The binder covers a patch made mostly of loops, where small nonpolar side chains lie among charged and polar ones. This surface belongs to 6-carboxy-5,6,7,8-tetrahydropterin synthase from Phycisphaerae, and the binder is a nanobody. Every structure and effect described here is computed, and none has been checked by experiment.

Target sequence: MDGPLSYTRNMFELEVSHRFSAAHAVTVGGVREELHGHDWRVTVTVRGPRLDEEDLLVDFHVVETSLKDVVAPFSGRTINGVPPFDRLHPTAERIAEHVATRLDPTIPEGCEIASVAVEEAPGCIARWLPAPK

Starting nanobody: EVQLQESGGGLVQAGGSLRLSCAASGSTFSLNTFGWYRQAPGKQREVVAVILVNDGTLYVDSVKGRFTISRDNAKNTVYLQMNSLKPEDTAVYYCNVNSVRDPNYFEWGKGTLVTVSS

The predicted pose of the binder on its target:
């Protein structure tokens, strides 16, 4: 069984994943790709040291809904042309950064986004991490 | 609200041409990205071509060189010129709109059927 004060010595993490289908085109090695589709998976990890009065770090449903809302403009469509991808290449790295930026204001005080992982294809994952501090 | 109305579908012989139109209602046409998508029977909807706000165009590989997406801002209309049609191009074609100013603004048209006979 866990130690008597485990909640006072550990960080807690929640992970929420959402899948969506979308097409994109990027430039790799100076060569412009044609449009092609992927089944994307986005995984957000939220962490913090404290649970609330119901022993929750954060409500999964809130995080899940927020994640769905952030990616809704892409779902079933093409990522190119949807801000900021009207000016940036929609690489897995930039998509991860975008999700992190859009979710950050929705994260409760005392919690932070630990990472955003974007899987473009099985085993092909780009991960955004917050700067060390 | 936006409404999208596709037209120009029909029956055509392989090697022929069709021009699809997508009329959009709304005051911000030039601030939108438009796309053409298609769905063959029993298959998932797939992207065909996209036209960006800056008039940049993107195509799926299977239609590049045969299909051309364009728009006329004065008529609030997006076009898909389809040349050298193949039976594999048979599908319901859908127009789609996404707003650059409001990322949550999107809409699909009702679709127009294109049938390419061999």
């Amino acid at each position: 069984m866990d130690g008597p004060l485990s909640y006072t010595r550990n960080m807690f993490e929640l992970e929420v994943s959402h899948r969506f289908s979308a097409a994109h085109a990027v430039t790799v090695g100076g060569v412009r790709e044609e449009l092609h589709g992927h089944d994307w998976r986005v995984t957000v990890t939220v962490r913090g040291p404290r649970l609330d009065e119901e022993d929750l770090l954060v409500d999964f449903h809130v995080v899940e809904t927020s994640l769905k809302d952030v990616v809704a403009p892409f779902s079933g469509r093409t990522i190119n042309g949807v801000p900021p991808f009207d000016r940036l290449h929609p690489t897995a790295e930039r998509i991860a950064e975008h999700v992190a930026t859009r979710l950050d204001p929705t994260i409760p005080e005392g919690c932070e986004i630990a990472s955003v992982a974007v899987e473009e294809a099985p085993g092909c994952i780009a991960r955004w991490l917050p700067a060390p501090k | 609200e936006v409404q999208l109305q596709e037209s120009g579908g029909g029956l055509v012989q392989a090697g022929g041409s069709l021009r699809l139109s997508c009329a959009a209602s709304g005051s911000t046409f030039s601030l939108n990205t438009f796309g053409w998508y298609r769905q063959a029977p029993g298959k998932q909807r797939e992207v065909v071509a996209v036209i960006l706000v800056n008039d940049g165009t993107l195509y799926v590989d299977s239609v590049k060189g045969r299909f051309t997406i364009s728009r006329d801002n004065a008529k609030n209309t997006v076009y898909l010129q389809m040349n050298s049609l193949k039976p594999e191009d048979t599908a319901v074609y859908y127009c789609n709109v996404n707003s650059v100013r409001d990322p949550n603004y999107f809409e699909w048209g009702k679709g127009t059927l294109v049938t390419v006979s061999s």

Numbering runs sequentially along each chain, without an antibody scheme. At the start, the binder's Val47, Val50 and Leu58 surround target Leu35, its Tyr37 hydrogen-bonds to target Thr78, and its Lys64 forms a salt bridge with target Glu34. Its Tyr37, Phe106 and Trp108 lie against target Arg77.

All changes are in the binder. Each trial modifies, and is compared with, the best design so far, called the reference.

## Trial 1

How would you describe the impact of p.Thr33Asn and p.Phe106Asn on binding?

Prediction: Strongly positive, most likely, and both enter the reference. In CDR1, Thr33 only grazes target Asn80 and Gly81, whereas Asn33 rests against Gly81 and hydrogen-bonds to its backbone. In CDR3, Asn106 keeps the phenylalanine's contact with target Arg77 and adds a hydrogen bond. Small amides seem to suit these polar partners, though neither change is tested alone.

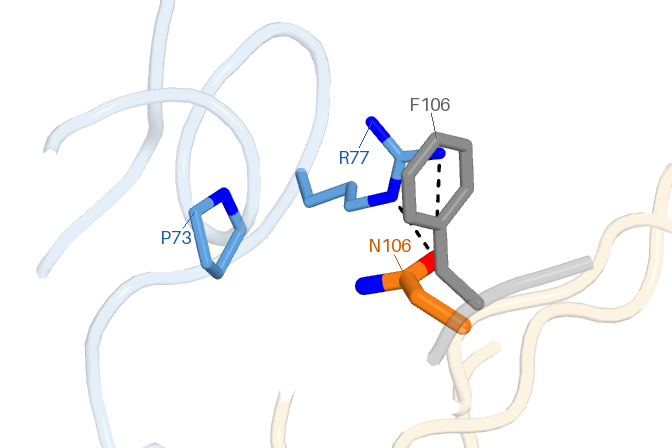
Here p.Phe106Asn appears near target Pro73 and Arg77, with the old side chain gray, the new one orange and target residues blue. Here and below, any dashes link polar atoms that lie close in one sampled model; the text goes by what most predictions agree on, which may be fewer bonds.

## Trial 2

Is there any binding benefit from p.Asn33Ser, p.Tyr59Leu and p.Asn106Tyr?

Prediction: None; they are a major liability, and the reference stands. The shorter Ser33 loses the hydrogen bond to target Gly81, and Tyr106 touches target Arg77 without bonding to it. In CDR2, Leu59 preserves the backbone-to-backbone bond with target Leu35, so the two lost bonds are the likelier cause.

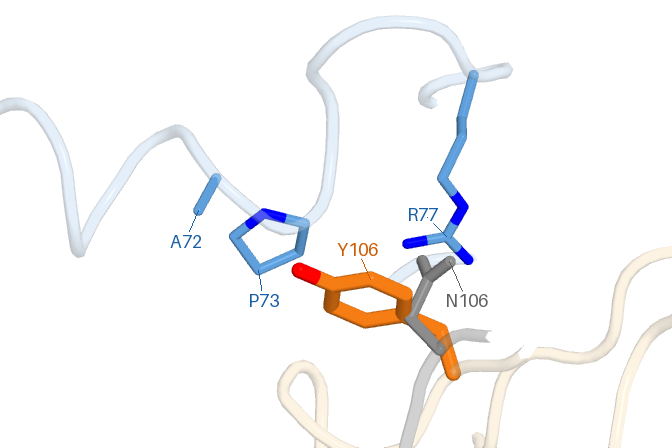
The change p.Asn106Tyr is shown with target Ala72, Pro73 and Arg77.

## Trial 3

What do p.Asn104Asp and p.Tyr105Leu do to binding?

Prediction: They weaken it greatly and are set aside. The variant cannot be placed reliably on the target. Neither original CDR3 residue has a steady contact there, so the contacts do not explain the loss.

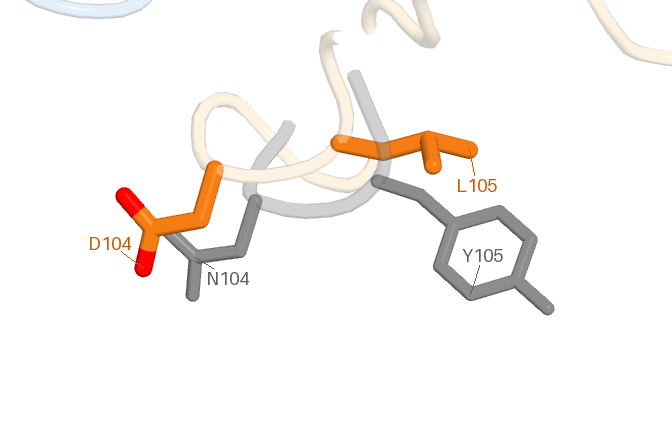
The changes p.Asn104Asp and p.Tyr105Leu are laid onto the reference pose, with no target residue near enough to draw.

## Trial 4

Is the effect of p.Asn96His and p.Asn104Asp on affinity positive, negative, or null?

Prediction: Sharply negative, so the reference stays. In CDR3, His96 turns a faint contact with target Arg77 into packing and a hydrogen bond, but the binder's Trp108 loses its contact with that arginine. Position 104 still has no steady partner. This trade hardly explains so large a drop, but it shows that a new hydrogen bond guarantees nothing.

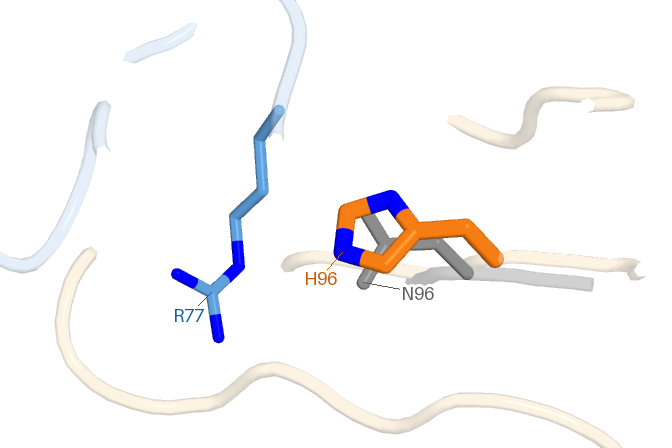
The change p.Asn96His is drawn beside target Arg77.

## Trial 5

How would you describe the impact of p.Leu58Tyr, p.Asn96Tyr and p.Asn98Phe?

Prediction: Very negative, most likely; none is kept. Leu58 in CDR2 nestles among target Ala25, Arg32, Leu35 and Asn80, while Asn96 and Asn98 in CDR3 just brush target Arg77 and Val82, respectively. Three aromatic rings may crowd these sites, but the variant's position is too uncertain to tell.

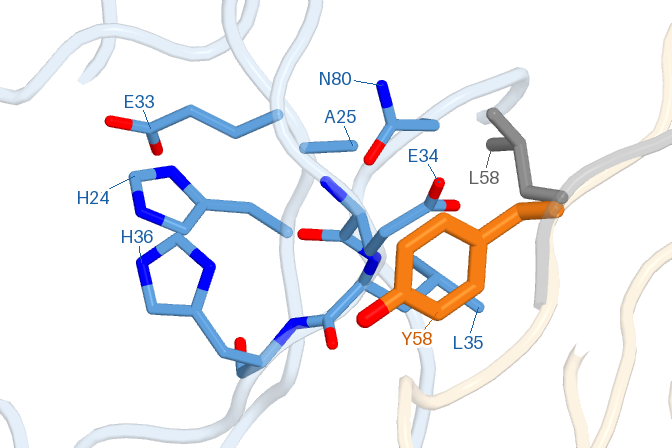
The change p.Leu58Tyr is overlaid on the reference pose, among target residues including Ala25, Leu35 and Asn80.

## Trial 6

Does binding benefit from p.Thr57Trp, p.Asn98Asp and p.Asn106Pro?

Prediction: No, it suffers badly, and the reference holds. No dependable pose emerges. Thr57 in CDR2 and Asn98 have only marginal contacts to lose, with target Arg32 and Val82. Proline, however, cannot reproduce the side-chain hydrogen bond from Asn106 to target Arg77, and it may also distort CDR3.

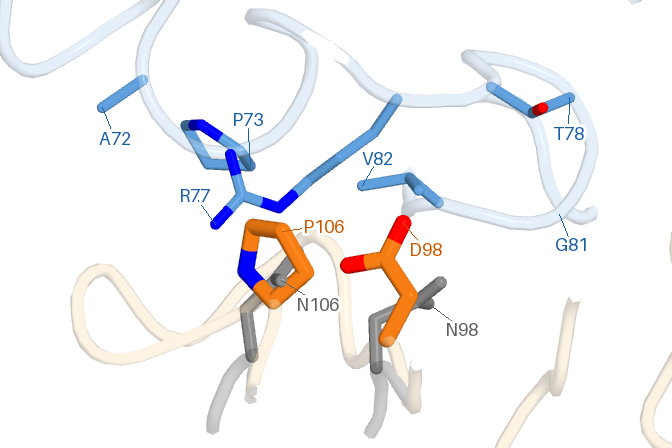
The changes p.Asn106Pro and p.Asn98Asp are set on the reference pose near target Pro73, Arg77 and Val82.

## Trial 7

What do p.Asn33Gly, p.Tyr59Lys, p.Asn98Asp and p.Val100Gly do to binding?

Prediction: They weaken it severely and are dropped. Glycine removes the Asn33 side chain that engages target Gly81, and the Val100 side chain that skims target Gly81, Pro83 and Asp86. It may also loosen both loops. With the placement uncertain, the effects of the new charges at 59 and 98 are unknown.

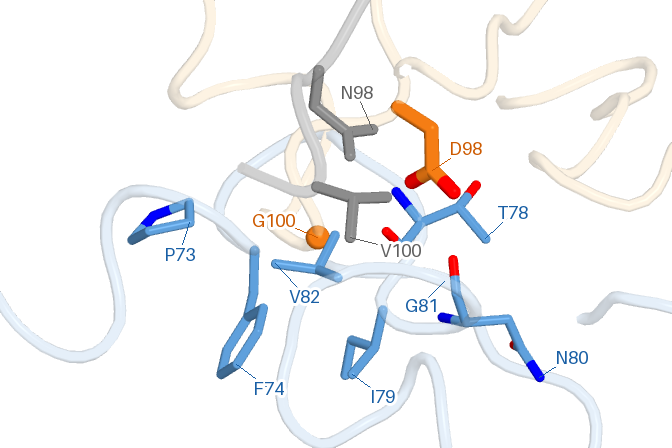
The changes p.Val100Gly and p.Asn98Asp are superimposed on the reference pose beside target Asn80, Gly81 and Val82.

## Trial 8

Is the effect of p.Leu58Val and p.Asn106Asp positive, negative, or null?

Prediction: Strongly negative, leaving the reference as it is. Aspartate might seem a natural partner for target Arg77, yet the variant finds no convincing fit. The shorter valine may fail to fill the space Leu58 occupies by target Ala25 and Leu35, although either change could be responsible.

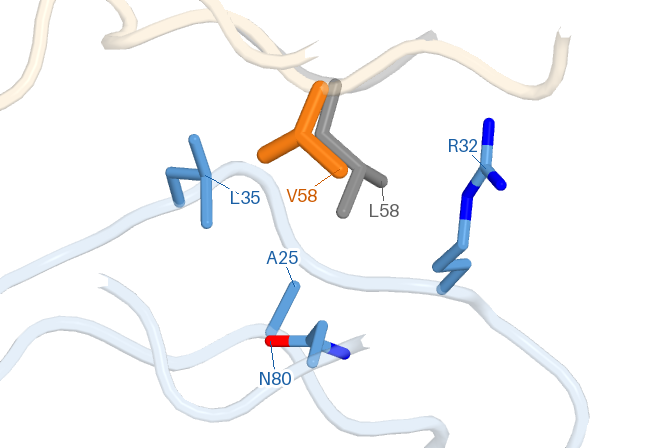
The change p.Leu58Val is laid onto the reference pose with target Ala25, Arg32, Leu35 and Asn80.

## Trial 9

How would you describe the impact of p.Asn33Tyr, p.Tyr59Phe and p.Val100Leu?

Prediction: Heavily negative, most likely, and none is retained. The arrangement of the complex becomes unclear. The changes at 59 and 100 are chemically mild, which casts suspicion on the bulky ring replacing Asn33 against target Gly81. Serine, glycine and tyrosine at 33 all appear in poorer designs, though always with other changes.

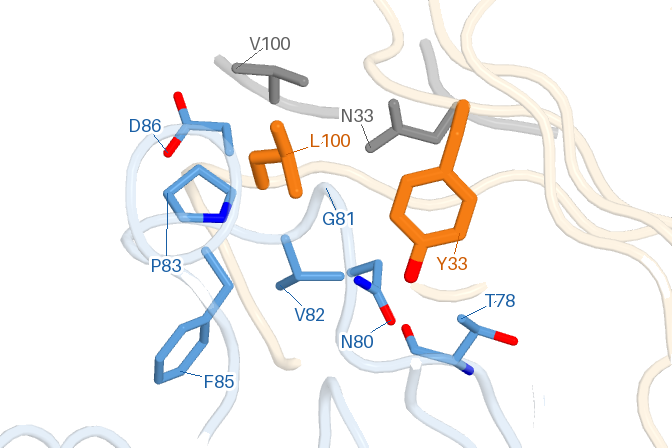
The changes p.Asn33Tyr and p.Val100Leu are placed on the reference pose near target Asn80, Gly81 and Pro83.

## Trial 10

Is there any binding benefit from p.Asn54Asp, p.Asn96His, p.Asn98Gln and p.Asn104Asp?

Prediction: Yes, a clear benefit, and all four join the reference. His96 bonds to target Arg77, the longer Gln98 reaches the backbone of target Pro73 with a hydrogen bond, and Asp104 grazes target Asp69, Ala72 and Pro73. The binder's Val100 and Pro103 settle against target Pro83 and Val82, respectively, while its Asn33 and Trp108 lose some packing.

Only the changes at 54 and 98 separate this design from that of Trial 4. Position 54, in CDR2, has no steady contact before or after, so Gln98 is the more plausible source of the gain.

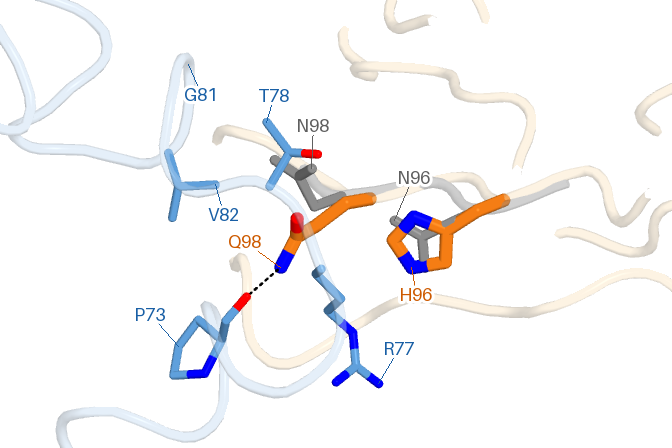
The changes p.Asn98Gln and p.Asn96His appear with target residues including Pro73, Arg77 and Val82.

## Trial 11

What do p.Tyr59Phe and p.Pro103Ile do to binding?

Prediction: They weaken it, so the reference is unchanged. Phe59 keeps the backbone bond to target Leu35, and Ile103 adds target Pro83 to the proline's contacts with Pro73 and Val82. The binder's Asn33 and Gln98 also gain packing, but Gln98 loses its hydrogen bond and Val60 leaves target Leu35. Proline's rigidity may help hold CDR3 where that bond can form.

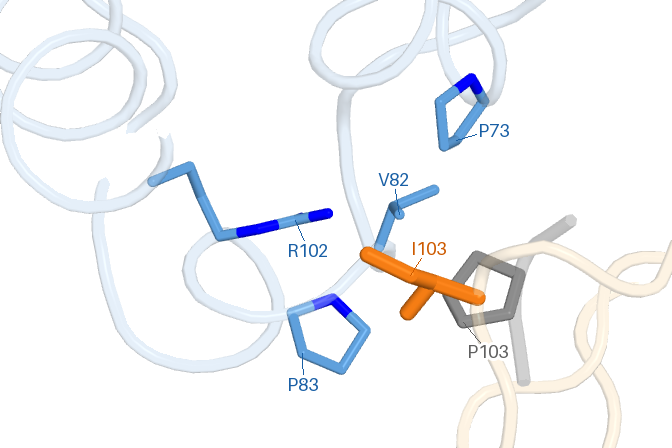
The change p.Pro103Ile is shown with target Pro73, Val82, Pro83 and Arg102.

## Trial 12

Is the effect of p.Pro103Asn, p.Asp104Glu and p.Asn106Tyr positive, negative, or null?

Prediction: Markedly negative; all are discarded. The pose is unreliable, so any explanation is tentative. Asn103 puts a polar group where proline meets the nonpolar target Pro73 and Val82, Glu104 keeps a negative charge near target Asp69, and tyrosine at 106 already failed to bond with target Arg77 in Trial 2.

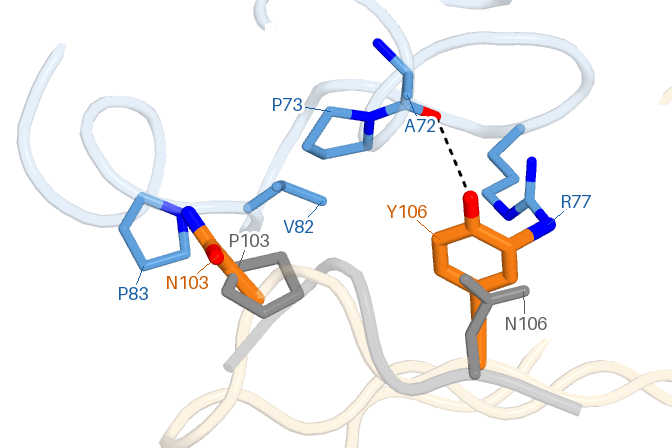
The changes p.Pro103Asn and p.Asn106Tyr are drawn near target Pro73, Arg77 and Val82.

## Trial 13

How would you describe the impact of p.Gly56Glu, p.Asp104Tyr and p.Tyr105Leu?

Prediction: Positive, most likely, and this becomes the reference. In CDR2, Glu56 forms a salt bridge with target Arg32, where glycine had no steady contact. Replacing the loosely engaged aspartate, Tyr104 lies against target Asp69 and Pro73 and hydrogen-bonds to the Asp69 backbone and to Arg102. A long, neutral ring with a polar tip appears to suit this helical surface.

The binder's Leu52, Leu58 and Trp108 also gain contacts. Position 105 still has no steady partner, and no single change can claim the credit.

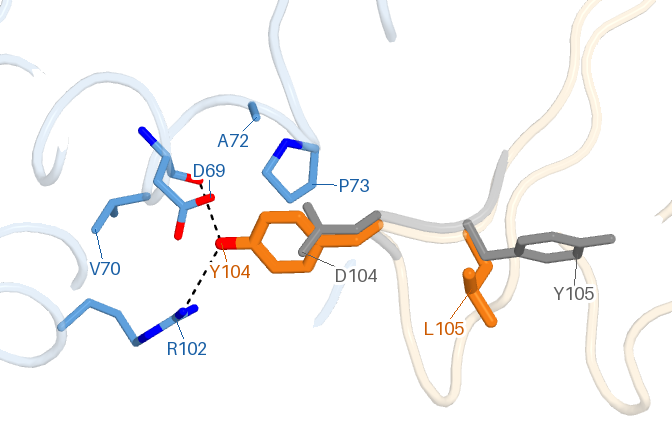
The changes p.Asp104Tyr and p.Tyr105Leu appear with target residues including Asp69, Pro73 and Arg102.

## Trial 14

Does binding benefit from p.Leu58Tyr, p.Gln98Val and p.Tyr104Lys?

Prediction: No, they are a serious liability and are not adopted. The variant has no trustworthy placement. Valine lacks the amide with which Gln98 bonds to target Pro73, and lysine swaps the Tyr104 ring for a positive charge near target Arg102. Tyrosine may again fit poorly in the space Leu58 fills.

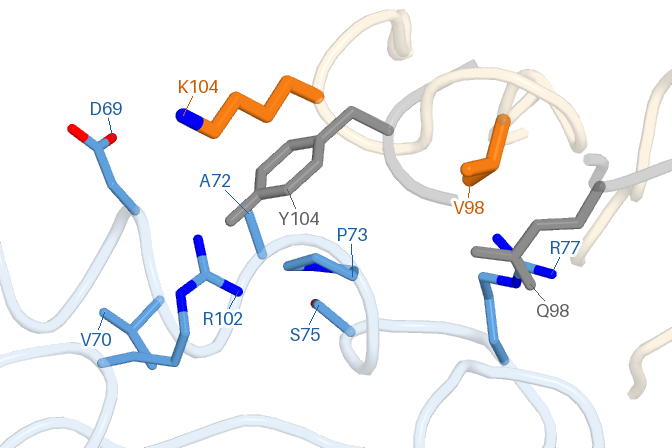
The changes p.Tyr104Lys and p.Gln98Val are shown near target Asp69, Pro73 and Arg102.

## Trial 15

What do p.Leu58Glu, p.His96Glu, p.Gln98Phe and p.Asn106Ala do to binding?

Prediction: They weaken it drastically, and the reference remains. Glu58 brings a charge to the largely nonpolar site by target Ala25 and Leu35. The other changes replace both side chains that hydrogen-bond to target Arg77 and the one that bonds to Pro73. Glu96 could in principle pair with the arginine, but no credible pose supports this.

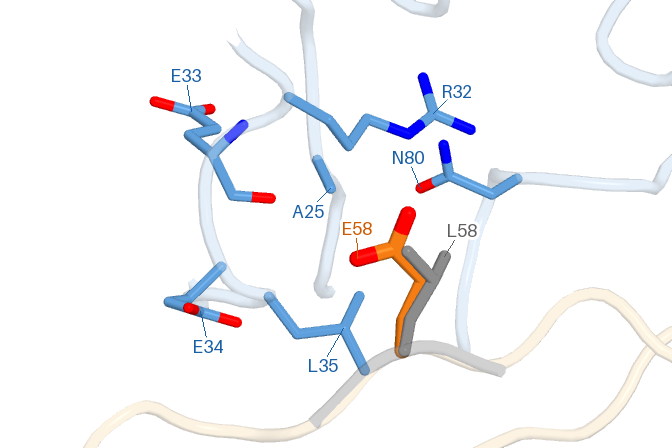
The change p.Leu58Glu is overlaid on the reference pose near target Ala25, Glu34 and Leu35.

## What the target wants

The best design overall comes from Trial 13. It has a confidently modelled interface and is predicted to bind far better than the start. Relative to the start, it carries p.Thr33Asn, p.Asn54Asp, p.Gly56Glu, p.Asn96His, p.Asn98Gln, p.Asn104Tyr, p.Tyr105Leu and p.Phe106Asn.

Final nanobody: EVQLQESGGGLVQAGGSLRLSCAASGSTFSLNNFGWYRQAPGKQREVVAVILVDDETLYVDSVKGRFTISRDNAKNTVYLQMNSLKPEDTAVYYCHVQSVRDPYLNEWGKGTLVTVSS

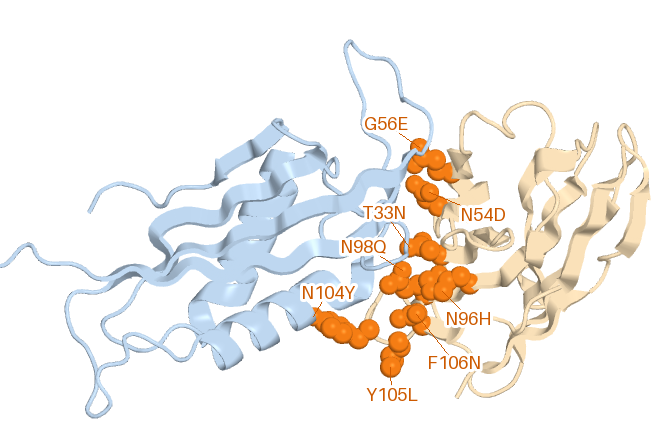
The final complex shows the target in pale blue, the binder in pale orange and the side chains that differ from the start as orange spheres.

The predictions favor aliphatic binder residues around target Leu35: Val47, Val50, Val60 and Leu58. Around target Arg77, they favor hydrogen bonds from His96 and Asn106, with aromatic support from Tyr37 and Trp108. Exposed target backbone suits binder amides, with Asn33 at Gly81 and Gln98 at Pro73. Tyr104 spans target Asp69 and Arg102, Val100 and Pro103 cover the nonpolar target Pro83 and Val82, and Glu56 and Lys64 complement the charges of target Arg32 and Glu34.

Since changes always come in groups, the cautions are inferences. The predictions disfavor replacing the binder's Asn33, Leu58, Tyr59, Pro103 or Asn106, and placing phenylalanine, valine or aspartate at 98. They also discourage adding packing at the expense of an established hydrogen bond.